The target was an MmcQ/YjbR family DNA-binding protein from Algimonas, or possibly a single domain of it.

Target sequence: MSVNTTTSDAHVHTVAIALTSAFMTEQWMGSHVYKVGDAERFKMFAILSPGQSKLTLKTASPDIADLLIQAGVAERNAHLPRGGWVALKLDLLSPDDVSERLTASHALVAATLPKVIQKKFGLD

The binder was a minibinder of 67 residues, which began as: MLTDREARRLARRAERRLARRGVTIPKADRETAVQIFENSPRYTEEQAARLILSLFPELAEQARRAQ

Predicted complex (target, then binder):
């Protein structure tokens, strides 16, 4: 059985931009920063470092983030040390696992936008 | 942890501090910094300004040229 145990940058991009009101900008020397909202008011829900097989995103809690790091499939992102963020190791995770994490991060981050913004973009 | 409103206030104060040094922060960079402040320890205005320069090398270059 051919089970895909790694996740490509292209898969991340395809899944992330399909999420409601999601868009991408290039920042920080070519990183792909995935945001929910619009150009005037947004929050990042994922950061892809092309060619480095790392995807930073939000998990449900610091405890979940710690569990993933302890399991060896993620590491801390120094700029987002609180709030349950991790850098996932794409070489160790299946596309289905990464798709679930992207979807969850998008939902968690969207919920932190002002409620009027959530209603505007259909994120509630 | 800071609420969105608190983080925006901190970003505005850091922005004013950097403006005195001739640094202008693009709107997108301010939005990014706000979210980072929400997910970080509580920074002082000085710490927040220094963090912004470390995150955006183009702004650090502006600061150097303004001196």
């Amino acid at each position: 059985m051919s089970v895909n145990t790694t996740t490509s940058d292209a898969h991340v991009h395809t899944v992330a931009i399909a999420l409601t009101s999601a868009f991408m900008t290039e920042q920080w020397m070519g990183s792909h920063v995935y945001k929910v909202g619009d150009a005037e008011r947004f929050k990042m829900f994922a950061i892809l470092s092309p060619g480095q097989s790392k995807l930073t995103l939000k998990t449900a809690s610091p405890d979940i983030a710690d569990l993933l790091i302890q399991a060896g499939v993620a590491e801390r992102n120094a700029h987002l040390p609180r709030g349950g963020w991790v850098a996932l190791k794409l070489d160790l995770l299946s596309p289905d696992d990464v798709s679930e994490r992207l979807t969850a991060s998008h939902a968690l981050v969207a919920a932190t936008l002002p409620k009027v913004i959530q209603k505007k973009f259909g994120l509630d | 942890m800071l609420t969105d409103r608190e983080a925006r206030r901190l970003a505005r104060r850091a922005e004013r501090r950097l403006a005195r040094r001739g640094v202008t922060i693009p709107k997108a960079d301010r939005e990014t910094a706000v979210q980072i402040f929400e997910n970080s320890p509580r920074y002082t205005e000085e710490q927040a300004a220094r963090l912004i320069l470390s995150l955006f090398p183009e702004l650090a270059e502006q600061a150097r040229r303004a001196q």

The site spanned target strand residues W28, K35, F42, K43, M44, K58 and W85, along with loops containing E40, R41 and H79 to G83, so it mixed greasy side chains with many positive charges. The starting binder met it mainly through helix 2. All structures and binding outcomes here were computed, not measured. Mutations always refer to the binder, and each design was built on the running best and compared with it.

Swapping in K27R+T32E+N39H was predicted to leave a far weaker binder. R27 exchanged the lysine's salt bridge with target E40 for a hydrogen bond to its backbone. E32 reached target Q27 and K35, while H39 kept the asparagine's hydrogen bonds to target R82 and W85. Elsewhere, binder D4 lost its salt bridge to target K43. The lost charge pairs may have mattered, but no single mutation could be blamed.

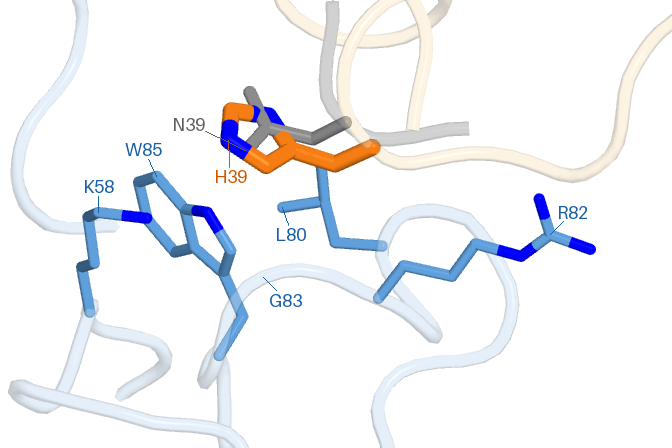
N39H near target K58, L80, R82 and W85, with the old side chain in gray, the new one in orange and target residues in blue. Each close-up shows one of several predicted models, with close polar atoms joined by dashes; some don't hold up in repeat predictions, and the text doesn't count them.

Given D4E+K27I+Q35F, the model expected greatly diminished binding. E4 preserved the salt bridges to target R41 and K43, but I27 lost hold of target E40. F35 lay against target M44, I47, L80 and W85, giving up the glutamine's hydrogen bond to the M44 backbone. The added hydrophobic contact apparently did not pay for the polar contacts lost.

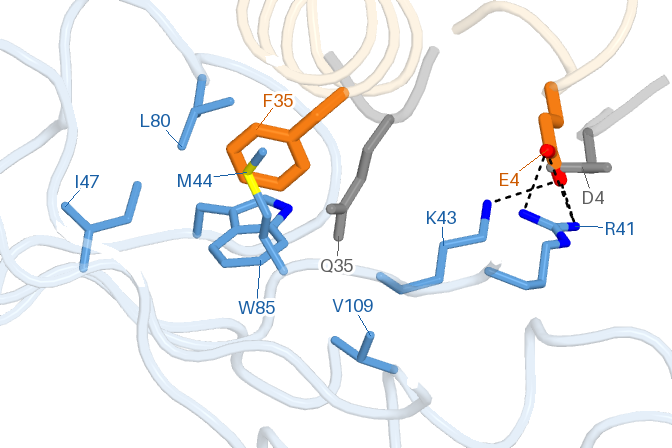
Q35F and D4E with target R41, K43, M44, I47, L80 and W85.

Following S40G, the target was predicted to be bound worse than by the running best. Serine and glycine both only grazed target H79, P81 and R82, so the local contacts offered no explanation. Farther away, binder D4 lost its salt bridge to target K43 and binder T32 left target M44, hinting at a shift in how the binder sat.

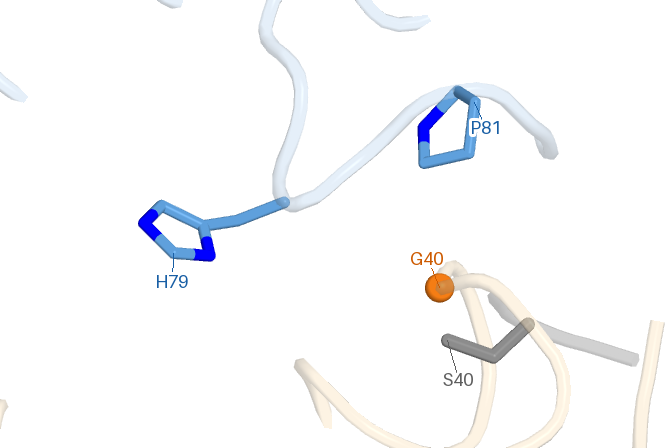
S40G beside target H79 and P81.

In this binder, F56Y reduced predicted binding. Both rings, in the loop after helix 3, rested against target W28, and the added hydroxyl found no hydrogen-bond partner on the target. Binder D29 and T32 gained hydrogen bonds to target Q27, while binder K27 lost its packing against target E40. These changes did not clearly account for the decline.

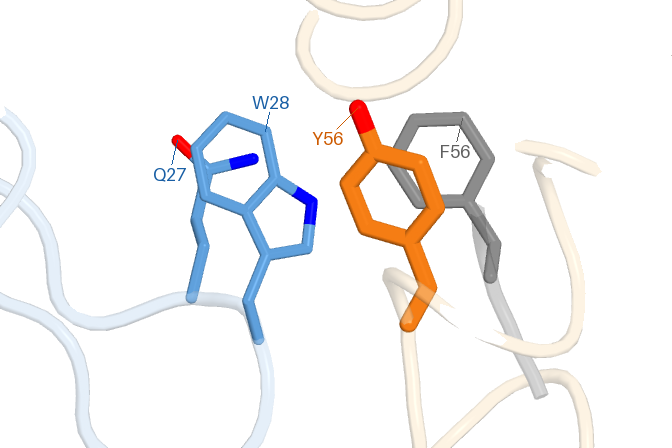
F56Y with target Q27 and W28.

For the R8I+T32E+N39H variant, modelled binding deteriorated sharply. The arginine in helix 1 had lain against target R41, so removing its like charge might have seemed helpful. However, the complex could not be placed reliably, and no new contacts could be read. This design shared T32E+N39H with the first, casting suspicion on that pair without separating its members.

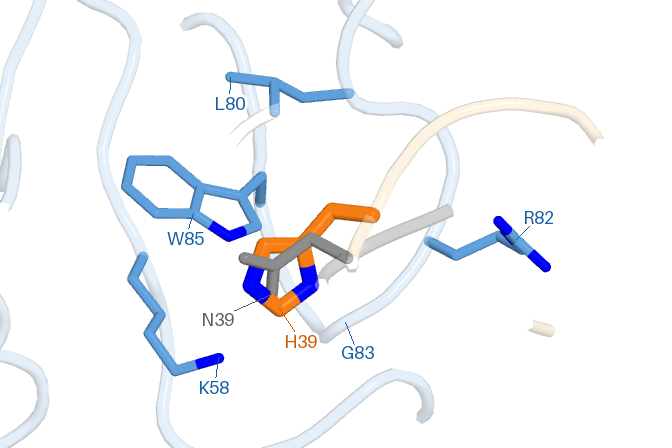
N39H with target K58, L80, R82, G83 and W85.

Swapping in Q35N gave a binder predicted to be stronger, and it became the running best. In helix 2, the glutamine had touched target K43 and M44 and hydrogen-bonded to the M44 backbone. Asparagine kept all this and added a bond to the target F42 backbone. Being one methylene shorter probably placed its amide better along the strand, where the earlier phenylalanine could offer no such bonds.

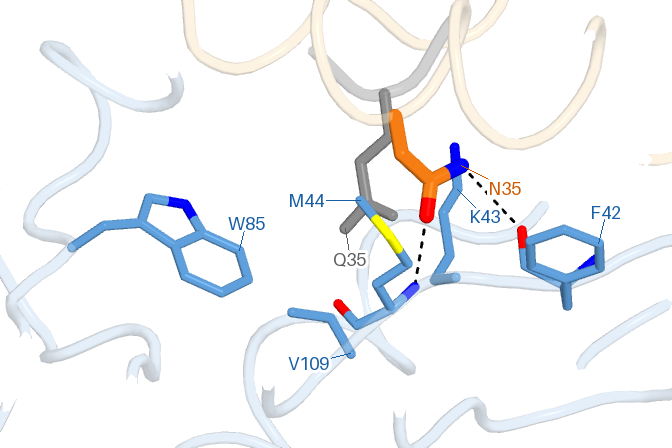
Q35N with target F42, K43, M44 and W85.

Given T32D+N39Y+A63E, the model expected improved binding, and these mutations were carried forward. The threonine had touched target W28 and M44; D32 instead sat against W28 and F42, hydrogen-bonded to Q27 and formed a salt bridge with K35. Y39 gave up a hydrogen bond to target W85 but kept its backbone bond to R82, and its ring contacted K58, L80, R82 and W85. E63, in helix 4, had no lasting contact with the target.

The acid and the ring both suited their surroundings, though the credit could not be divided. E32 had reached the same partners in the first design, so that salt bridge alone was no guarantee.

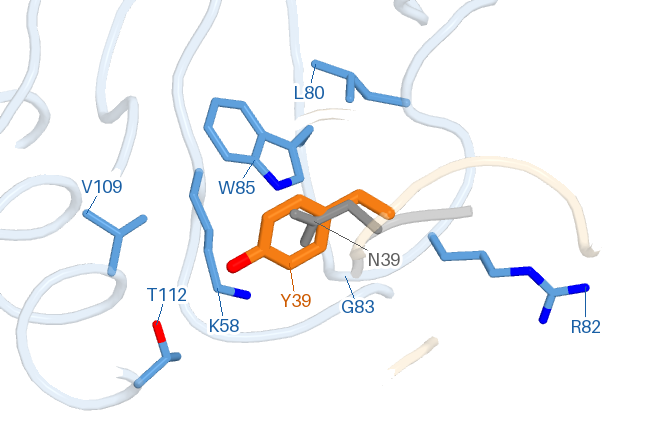
N39Y among target K58, L80, R82, G83 and W85.

Following D29K+S40G+F56Y, the target was predicted to be bound better, making this the running best. Position 29 stayed clear of the target, and G40 retained the serine's backbone hydrogen bond to target R82. Where the phenylalanine had by now only brushed target W28, Y56 pressed against it and formed a hydrogen bond, while binder L55 lost its own backbone bond to W28. S40G and F56Y had each hurt alone in the starting binder. Their effects may have depended on the remodelled interface, or D29K may have contributed indirectly.

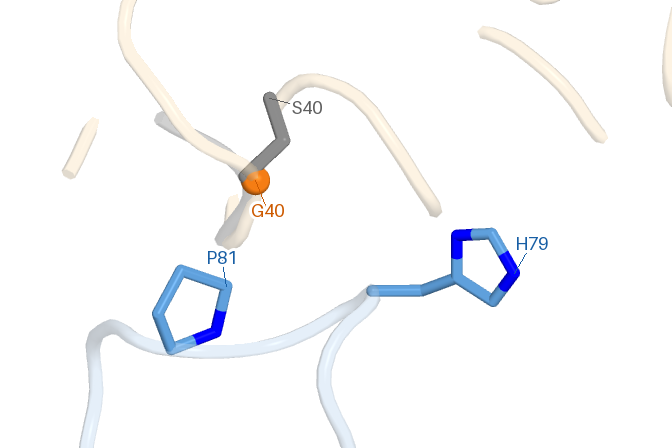
S40G next to target H79 and P81.

In this binder, L55I left predicted binding about the same, and the running best was retained. Leucine and isoleucine at this helix 3 position both leaned on target W28. The broad indole surface seemed indifferent to where the aliphatic side chain branched.

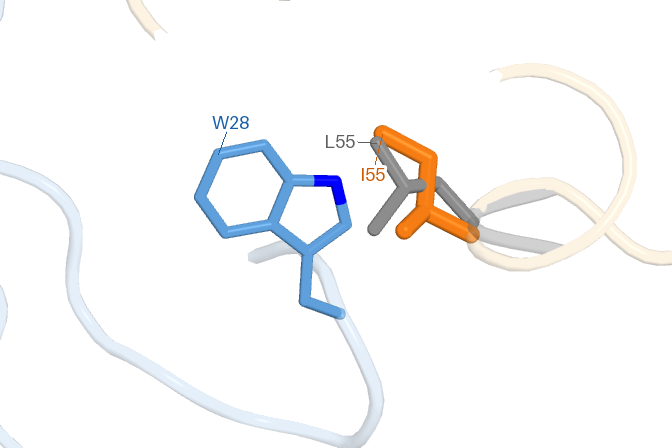
L55I beside target W28.

For the E31M+D32Y+P41Y variant, modelled binding fell steeply. M31 still touched target F42 but lost the glutamate's salt bridge to R41 and hydrogen bond to the F42 backbone. Y32 kept only the contact with target W28, abandoning Q27, K35 and F42. In the loop, Y41 met target P81 as the proline had. Binder N35 also lost its bond to the target F42 backbone. Stripping both acids from helix 2 was a plausible cause, since they had paired with positive target residues.

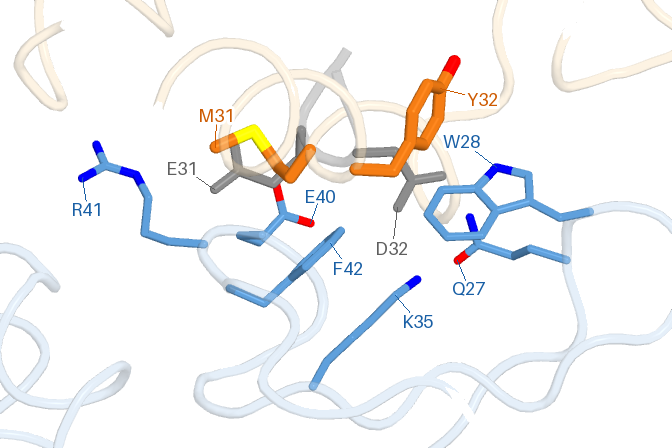
D32Y and E31M with target Q27, W28, K35, R41 and F42.

Swapping in D4R+D32E+Y39H was predicted to leave a far weaker binder. No trustworthy arrangement of the complex emerged, so only the old contacts could guide interpretation. D4 had paired with target R41 and K43, which an arginine would be expected to repel. The design also disturbed the aspartate at target K35 and the tyrosine at target L80 and W85. Glutamate at 32 with histidine at 39 had again accompanied a large drop.

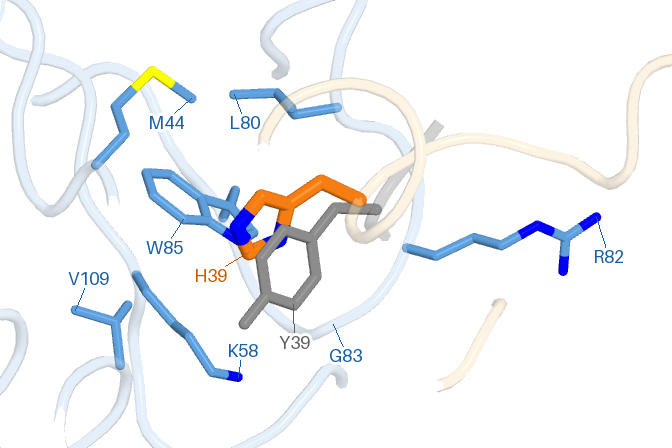
Y39H, laid onto the earlier design's pose, with target K58, L80, R82 and W85.

Given I36M, the model expected essentially unaltered binding, so the mutation was not kept. In helix 2, isoleucine had contacted target W28 and M44. The longer, more flexible methionine kept both and extended to target H79 and L80. Touching more of the target brought no clear gain, perhaps because ordering a flexible side chain has its own cost.

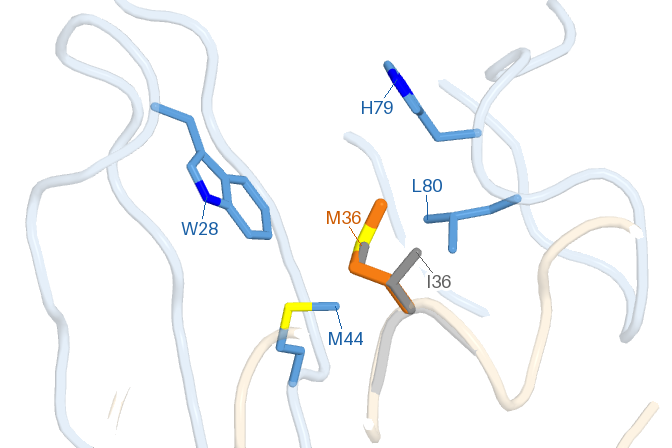
I36M among target W28, M44, H79 and L80.

Following E38K, the target was predicted to be bound far worse than by the running best. The glutamate in helix 2 had formed a salt bridge with target K43, whereas the lysine found no stable partner. Binder D4 also lost its salt bridge to target R41, and binder E31 no longer nestled against that arginine. As a lone mutation, this was strong evidence that a positive charge was unwelcome opposite target K43.

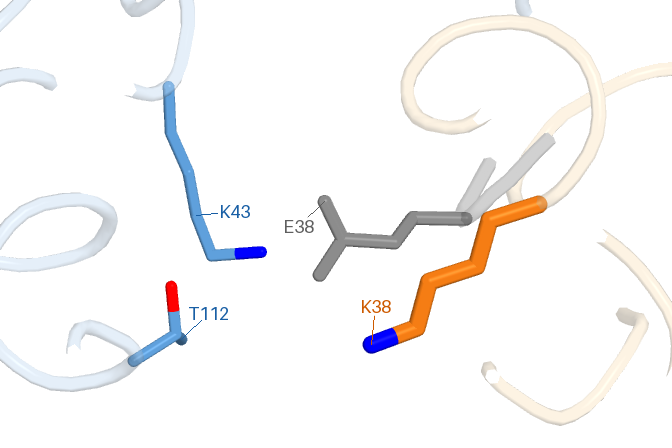
E38K with target K43 and T112.

In this binder, D32Q+Y39E+R42W greatly reduced predicted binding. Q32 hydrogen-bonded to target Q27 and K35, but lacked the aspartate's charge and its contact with F42. E39 gained a salt bridge to target K58 and a hydrogen bond to W85, yet lost the tyrosine's packing and backbone bond with R82. At binder position 42, tryptophan removed a like charge near target R82 but made no persistent contact. Losses at 32 and 39 may have outweighed these apparent electrostatic gains.

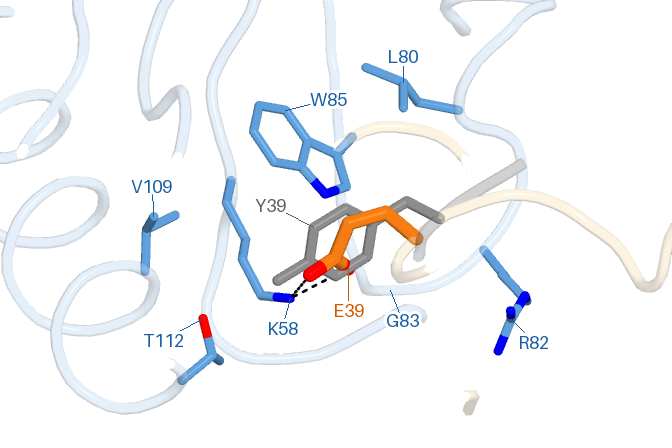
Y39E with target K58, L80, R82 and W85.

For the E31Q variant, modelled binding deteriorated. Glutamine kept the contact with target F42 and the hydrogen bond to its backbone, but lost the salt bridge and packing with target R41. Binder D4 let go of that arginine too, and a new salt bridge from binder K27 to target E40 did not compensate. Because the two side chains are nearly the same shape, the negative charge was probably what mattered.

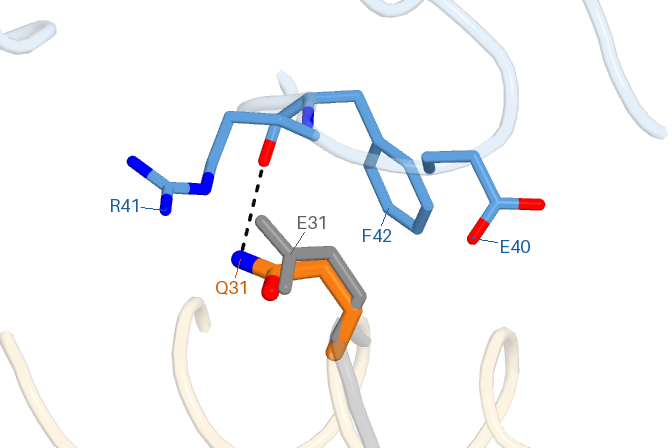
E31Q with target E40, R41 and F42.

Swapping in G40W left a binder predicted to be weaker. Tryptophan lay against target H79 and P81 and hydrogen-bonded to the H79 backbone, but the glycine's backbone bond to target R82 was gone. Binder P41 moved from target P81 to R82, and binder L55 lost touch with target W28. The bulky ring may have pushed the loop out of its favorable position.

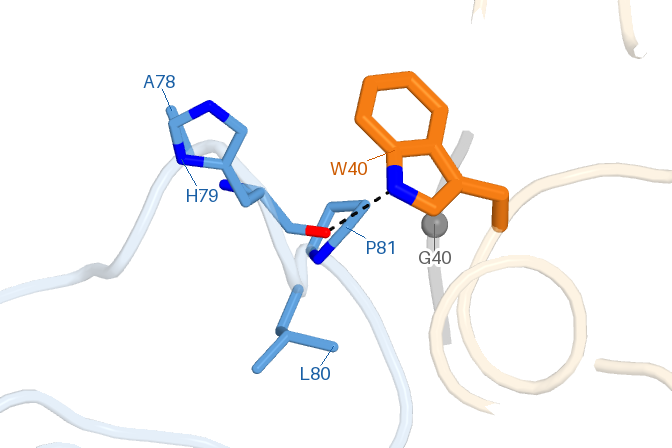
G40W with target A78, H79, L80 and P81.

The best design overall was therefore the one completed by D29K+S40G+F56Y, which also carried Q35N and T32D+N39Y+A63E. Its predicted binding was far better than that of the start, and its interface was modelled with confidence.

Final sequence: MLTDREARRLARRAERRLARRGVTIPKAKREDAVNIFEYGPRYTEEQAARLILSLYPELAEQERRAQ

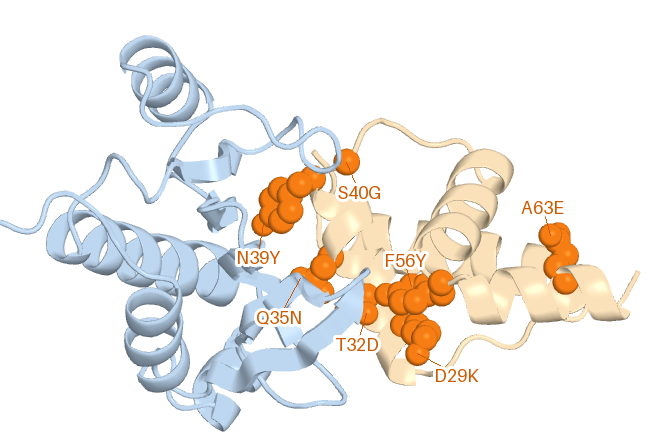
The whole final complex, with the target in pale blue, the binder in pale orange and side chains that differ from the start as orange spheres.

For this target, the predictions favored an acidic binder face, centered on helix 2, against a positive patch. Single mutations supported E38 opposite target K43 and E31 opposite target R41, and singled out N35 as a short amide bonding to the target F42 and M44 backbone. With less direct evidence, they favored an acid at binder position 4 near target R41 and K43, aspartate at 32 near target K35, and tyrosine at 39 against target K58, L80, R82 and W85.

Around target W28, hydrophobic residues at binder positions 36 and 55 tolerated conservative changes, whereas the tyrosine at 56 and glycine at 40 were favored only in combination, on the later binder. The predictions argued against neutralizing or reversing the interface acids, pairing E32 with H39, and adding bulky rings at 32, 35 or 40, although only the last of those rings was tried alone. They generally favored preserving salt bridges and backbone hydrogen bonds over simply covering more of the target.